Side-chain chemistry of a minibinder against a Thioalkalivibrio DUF3775 protein

A surface that mixes acidic side chains, exposed backbone and nonpolar patches poses a problem for a binder, which must displace water without leaving polar groups unpaired. The site considered here, on a DUF3775 domain-containing protein from Thioalkalivibrio, is such a surface. All structures and effects below are computed, with each outcome resting on a prediction of the interface and none on measurement.

Target sequence: MPEPSNLLQVNPDIIQRLVDLARQIDSQEFTGIPEDPEVQAGSAEVVALTEQEFDSTADEFRSIINDLDPEQQQQVVALFRLGRGDYAFEEWEDALAEAREDWNVNTADYLLGHPMLSDSLTSGMILHGYSVE

Starting 93-residue minibinder: SKKKLSEEEIDYLVKIFVYAVRAFLDKAEKTSNPYFMFRKILNELIKKYKLRRKDAKKIIKKLMENEEFKELISQLSPEAIEKIYDFIKAFLN

The two are predicted to dock like this:
Amino acid sequence: MPEPSNLLQVNPDIIQRLVDLARQIDSQEFTGIPEDPEVQAGSAEVVALTEQEFDSTADEFRSIINDLDPEQQQQVVALFRLGRGDYAFEEWEDALAEAREDWNVNTADYLLGHPMLSDSLTSGMILHGYSVE
Amino acid sequence: SKKKLSEEEIDYLVKIFVYAVRAFLDKAEKTSNPYFMFRKILNELIKKYKLRRKDAKKIIKKLMENEEFKELISQLSPEAIEKIYDFIKAFLN
């Protein structure tokens, strides 16, 4: 497996923090969407427990992304897409080119709009040759 | 590998999604974050039913055409509606 770890322009510690924040967002305990919509309202309880925590964590995620240069933001998106399975590692430059073509000022919200964000970032980093906790 | 869902299973999960949206909105007197609501519902469905990305996207596309869903979100502020559609656009991409 190729190991191009020195090709990223983003400090791996910054990516690790993004993964950690995404894990907090993604790891909220599942209280159950009902099997039968007519029987239960369990989702209301979950909303009350987590909304404020999500807002503060997402704000930190946005702050970190927004402090990166556009090229660095494009690399984070490419890592996400690689980990999501859109690209094989050999297609890294294609993933980067797509991320550059798609880039806008709302990169953080694009990433946050994806469930399983932490798994995708983790897998992308591993495929790109970095260790992730 | 994850299982492909039938059209009937997709339609059922759209109904579950609409129910979850209604439950969030009925509780949220000061609902502030449609982003959180939509992301949470989708994440929980993906985890519970081990959804492939293609099936999750199909659920969202059918949800966008669902009349009950459209009626539910029409009661929200224009800003909230925009954030829901921004989330959907991000997710589908």

At the start, binder helix 2 lies across target F54, D26 and P115, while helix 1 reaches target P34 and V47 and the binder's C-terminus meets target Y110 and R84. Each variant is made from the best design so far and compared with it. Edited residues always belong to the binder, and their contact partners to the target.

The first variant is Y19I/A90I. In helix 1, Y19 rests on target P34 and P37; in helix 5, A90 touches Y110 and hydrogen-bonds through its backbone to H114. Following these edits, the target is predicted to be bound less well. The variant cannot be placed reliably, and the two edits' effects cannot be separated.

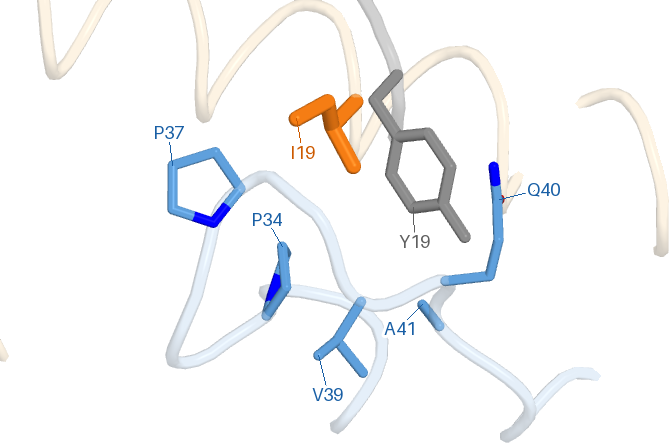
Y19I near target P34 and P37, with the old side chain gray, the new one orange and target residues blue. These views use one predicted model apiece and draw its polar contacts as dashes; the text follows the consensus of the predictions, so the two can differ.

A90I alone enlarges the methyl group beside target Y110. This variant is a weaker predicted binder than the starting design. Its binding geometry is uncertain, but a branched side chain may be too bulky where the backbone approaches target H114.

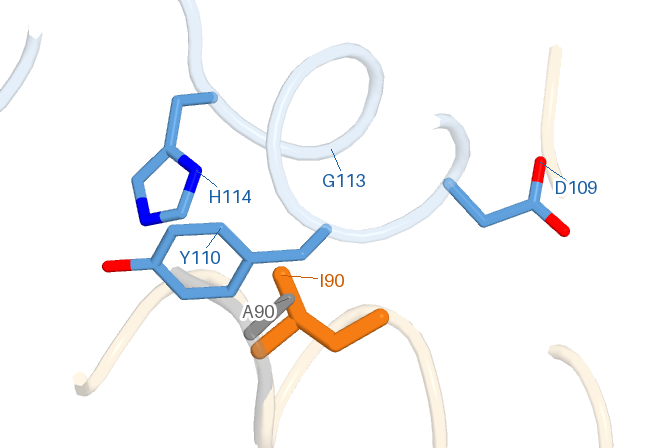
A90I with target Y110, G113 and H114.

Y49F/F87Q alters a helix 2 tyrosine with no lasting target contact and a helix 5 phenylalanine lying against target G113. The pair leaves the modelled complex about as stable as before and is not kept. F49 only grazes target I33, and Q87 still meets G113, suggesting that this contact does not require a ring.

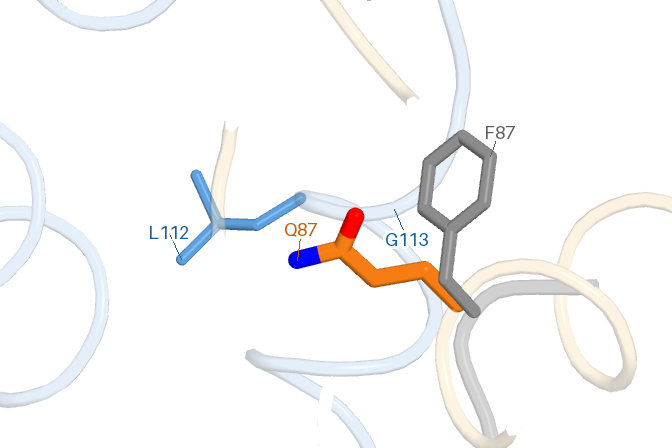
F87Q with target L112 and G113.

R53Q neutralizes a helix 3 arginine that lies against target R84 despite their like charges. When it is introduced, predicted binding declines. No dependable arrangement emerges, but arginines can stack their flat guanidinium groups, and such a contact may outweigh the repulsion.

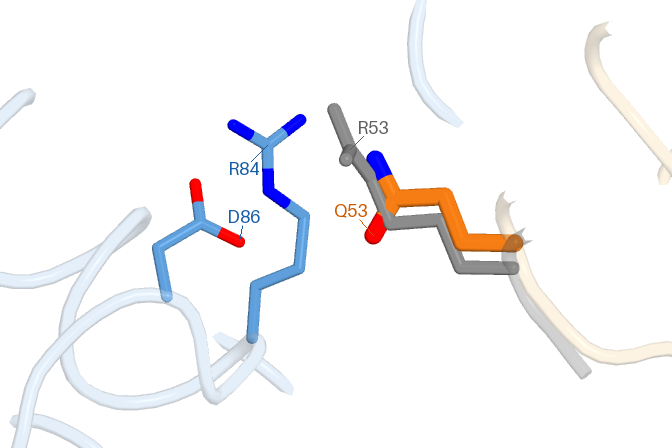
R53Q with target R84 and D86.

In F36Y/N93G, the original helix 2 phenylalanine sits among target T50, E51 and F54, while the terminal asparagine touches Y110 and bonds through its backbone to R84 and Y110. The variant is expected to bind far more loosely. With its placement unresolved, a buried hydroxyl and a more flexible terminus both remain possible causes.

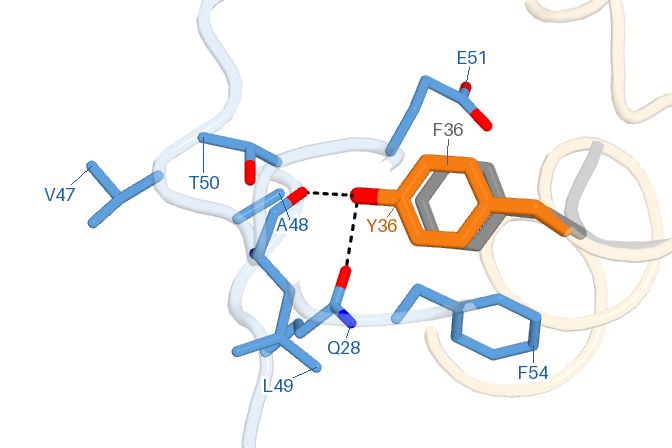
F36Y with target T50, E51 and F54.

F36L/R39E changes the same phenylalanine and its helix 2 neighbour R39, which forms a salt bridge with target D26, contacts I25 and F54, and hydrogen-bonds to the backbone of L112 and H114. Following these edits, computed binding is far worse. New contacts cannot be assigned, but glutamate would plausibly repel D26 and cannot donate to backbone carbonyls. F36L may also contribute.

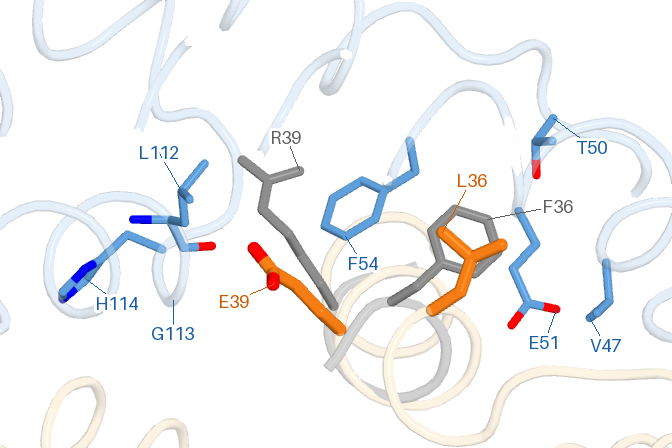
F36L/R39E laid onto the earlier design's pose, with target E51, F54, L112 and H114.

R53L makes the side chain facing target R84 purely nonpolar. This variant is predicted to be a weaker binder. Although it yields no trustworthy structure of the complex, the result suggests that hydrocarbon bulk cannot replace the arginine head group.

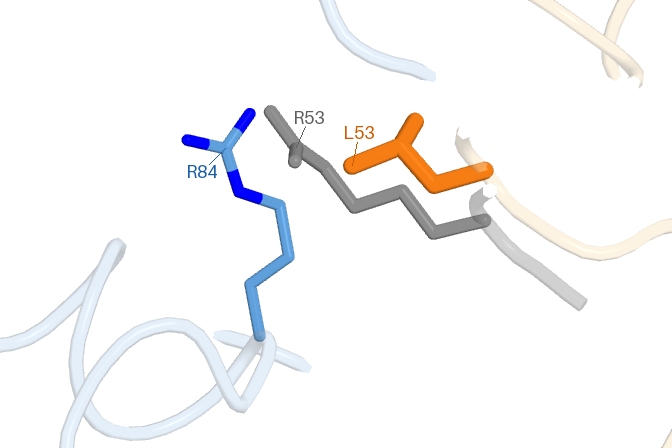
R53L with target R84.

F24N/F36I replaces the helix 1 ring on target V47 and the helix 2 ring on T50, E51 and F54. The edits are predicted to destabilize the complex. The binder's position is uncertain, and lost aromatic packing at either site could be responsible.

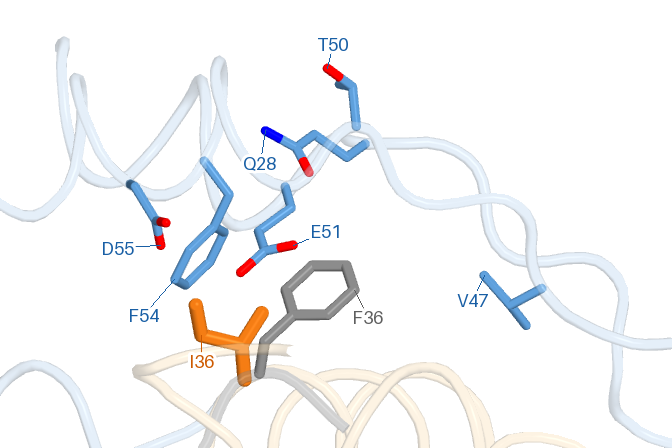
F36I with target V47, T50, E51 and F54.

K40L/N93H, still made on the starting design, changes a helix 2 lysine that skims target Q28 and E29, and the terminal residue held by R84 and Y110. When both are introduced, predicted binding improves greatly, and they are carried forward. L40 settles against target Q28, E29 and F30, while H93 keeps the backbone bonds and adds a hydrogen bond to D102. Better loop packing, the new polar contact or both may explain the gain.

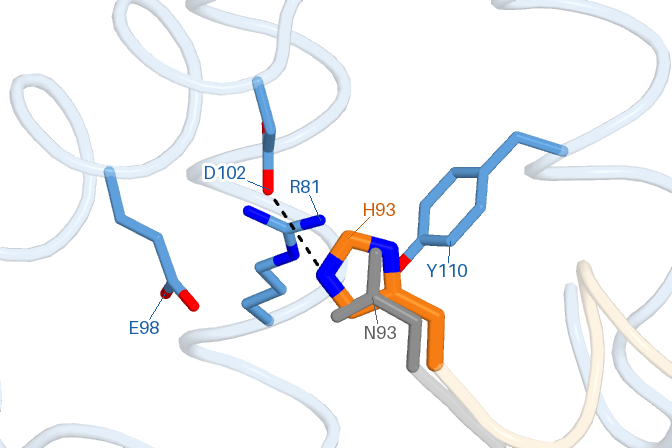
N93H with target R81, E98, D102 and Y110.

R53K/F91L edits the partner of target R84 and a helix 5 ring resting on target P115. This variant is expected to bind far more loosely than the best design so far. K53 stays beside R84 and gains a salt bridge to D86, L91 meets H114 instead of P115, and binder N33 loses its hold on target E51. Neither edit can be blamed from this pair alone.

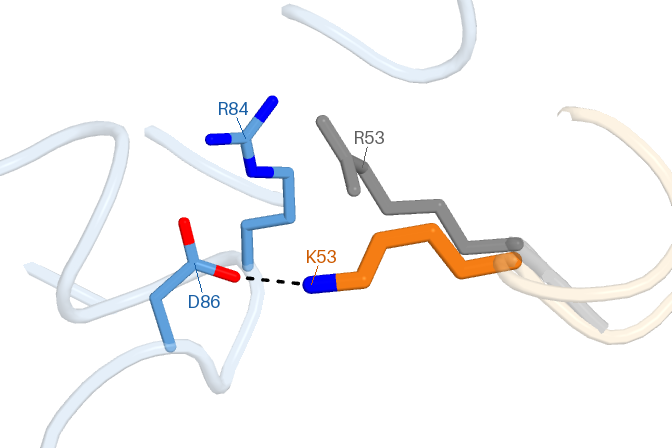
R53K with target R84 and D86.

K27I replaces a helix 1 lysine that now touches target S43. Following this edit, the target is predicted to be bound better, and I27 is retained. It covers target G42, S43, A44 and V47, and binder F24 regains contact with V47. A compact nonpolar side chain probably suits these small, uncharged residues better than a flexible, charged one.

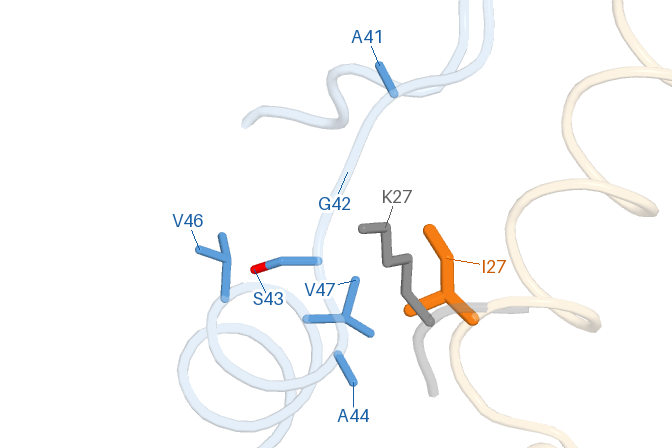
K27I with target G42, S43, A44 and V47.

R53K on its own preserves the positive charge against target R84. The variant is a far weaker predicted binder. K53 gains a salt bridge to target D86 and a hydrogen bond to the R84 backbone, so the contacts do not explain the loss. Together with glutamine and leucine, lysine points to a need for the guanidinium group itself.

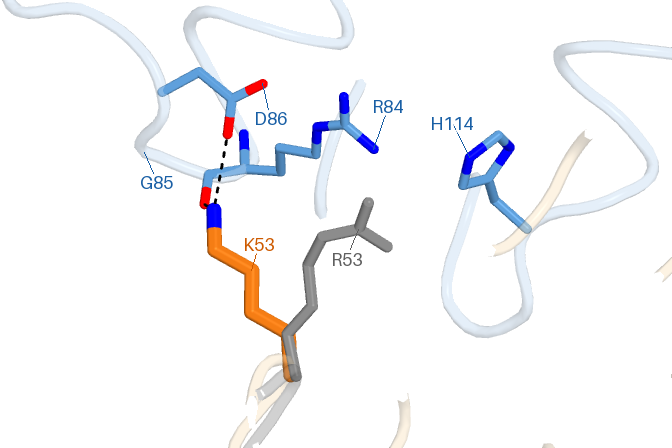
R53K with target R84, G85 and D86.

I16L/E44T changes a helix 1 residue that brushes target I33 and a helix 2 glutamate that touches F30 and bonds to its backbone. The pair stabilizes the modelled complex and is carried forward. L16 now lies against I33, and T44 keeps the backbone bond while touching E29. Binder A20, A23 and I27 also close around target F30. Snugger packing and less negative charge beside an acidic loop may both help.

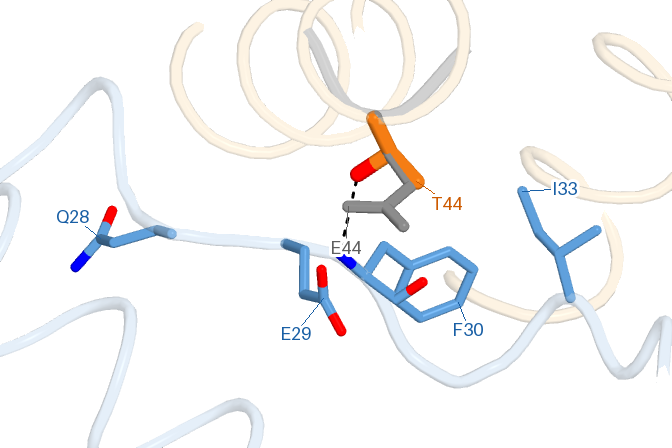
E44T with target E29, F30 and I33.

R39W/F87T replaces the arginine paired with target D26 and the ring now covering G113 and P115. When these edits are introduced, computed binding declines sharply. W39 packs broadly and still bonds to the target's L112 backbone, but the salt bridge and the H114 bond disappear, and T87 makes no sustained contact. Bulk seems a poor substitute for arginine's polar bonds, although the loss at position 87 may also matter.

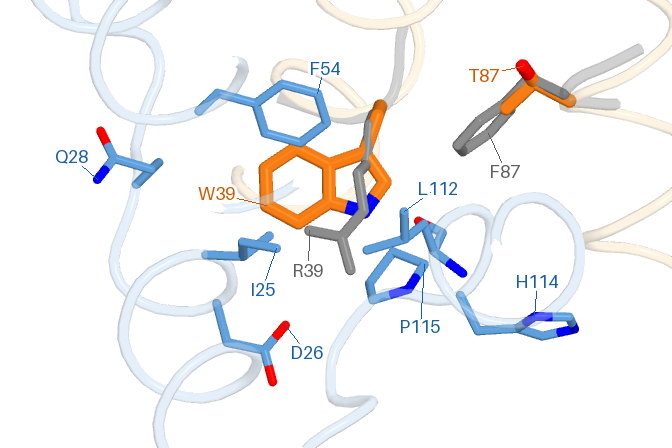
R39W/F87T with target D26, F54, L112, H114 and P115.

T44V/F91L removes the hydroxyl bonded to the target's F30 backbone and the ring against H114 and P115. The variant is predicted to bind much more loosely. V44 touches E29 and I33 but cannot make the hydrogen bond, while L91 keeps the ring's partners. The missing bond is a plausible cause, as is a poorer fit of leucine against proline.

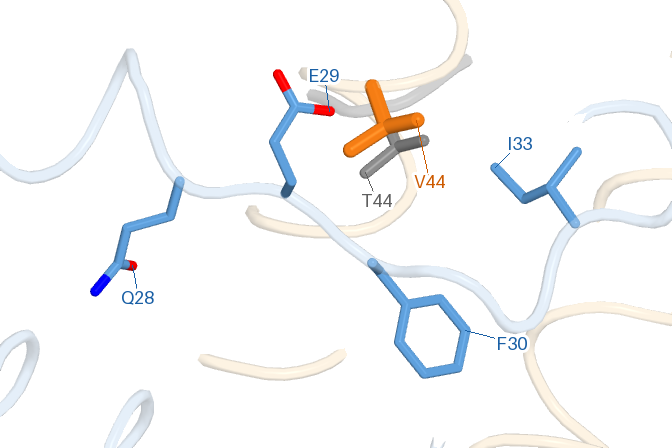
T44V with target E29, F30 and I33.

A20R/S32G alters a helix 1 alanine against target F30 and I33 and a loop serine hydrogen-bonded to E51. Following these edits, the target is expected to be bound far less well. R20 keeps the alanine's partners, but binder A23 and I27 lose F30, and G32 scarcely reaches E51. Crowding around F30 and the lost serine bond could each be costly.

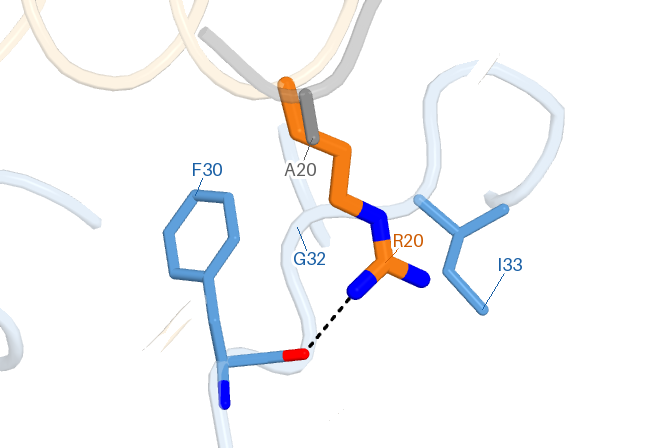
A20R with target F30, G32 and I33.

L40I moves the branch point of the side chain against target Q28, E29 and F30. This variant is essentially no different in predicted binding, so leucine stays. I40 meets the same residues, suggesting that either aliphatic shape fits.

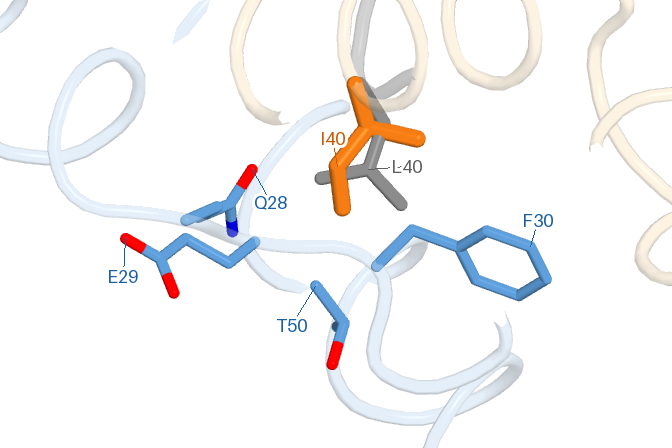
L40I with target Q28, E29 and F30.

The best design overall carries I16L/K27I/K40L/E44T/N93H. Its interface is modelled with confidence, and it is predicted to bind far better than the starting design.

Final sequence: SKKKLSEEEIDYLVKLFVYAVRAFLDIAEKTSNPYFMFRLILNTLIKKYKLRRKDAKKIIKKLMENEEFKELISQLSPEAIEKIYDFIKAFLH

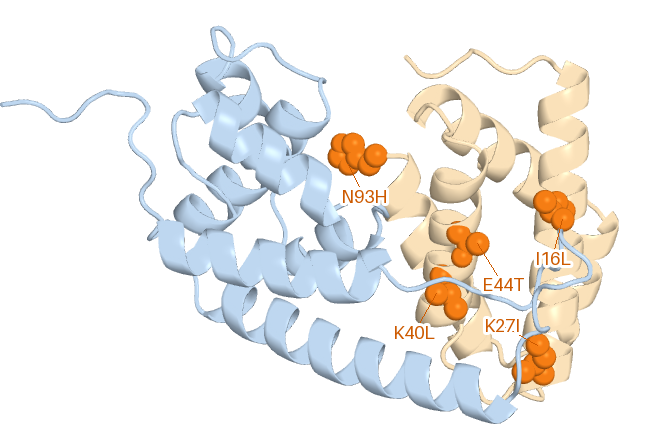
The final complex, with the target pale blue, the binder pale orange and side chains that differ from the start as orange spheres.

The predictions favor a binder centred on helix 2, with aromatic Y35 and F36 against target F54, and R39 linking target D26 to the backbone of L112 and H114. Around target F30, I33 and V47, they favor nonpolar binder side chains: leucine at 16, a small alanine at 20, phenylalanine at 24, isoleucine at 27, and leucine or isoleucine at 40. Binder S32, T44 and H93 supply hydrogen bonds to target E51, the F30 backbone and D102 respectively, while binder F91 covers target P115. Most of these preferences rest on paired edits or modelled contacts; those for I27, R53 and A90 rest on single edits.

The predictions argue against replacing binder R53 merely because it faces another arginine, even with lysine, and against branched bulk at position 90. Less directly, they disfavor removing the rings at 36 and 91, replacing R39, placing a large charged residue at 20, or giving up the hydroxyls at 32 and 44.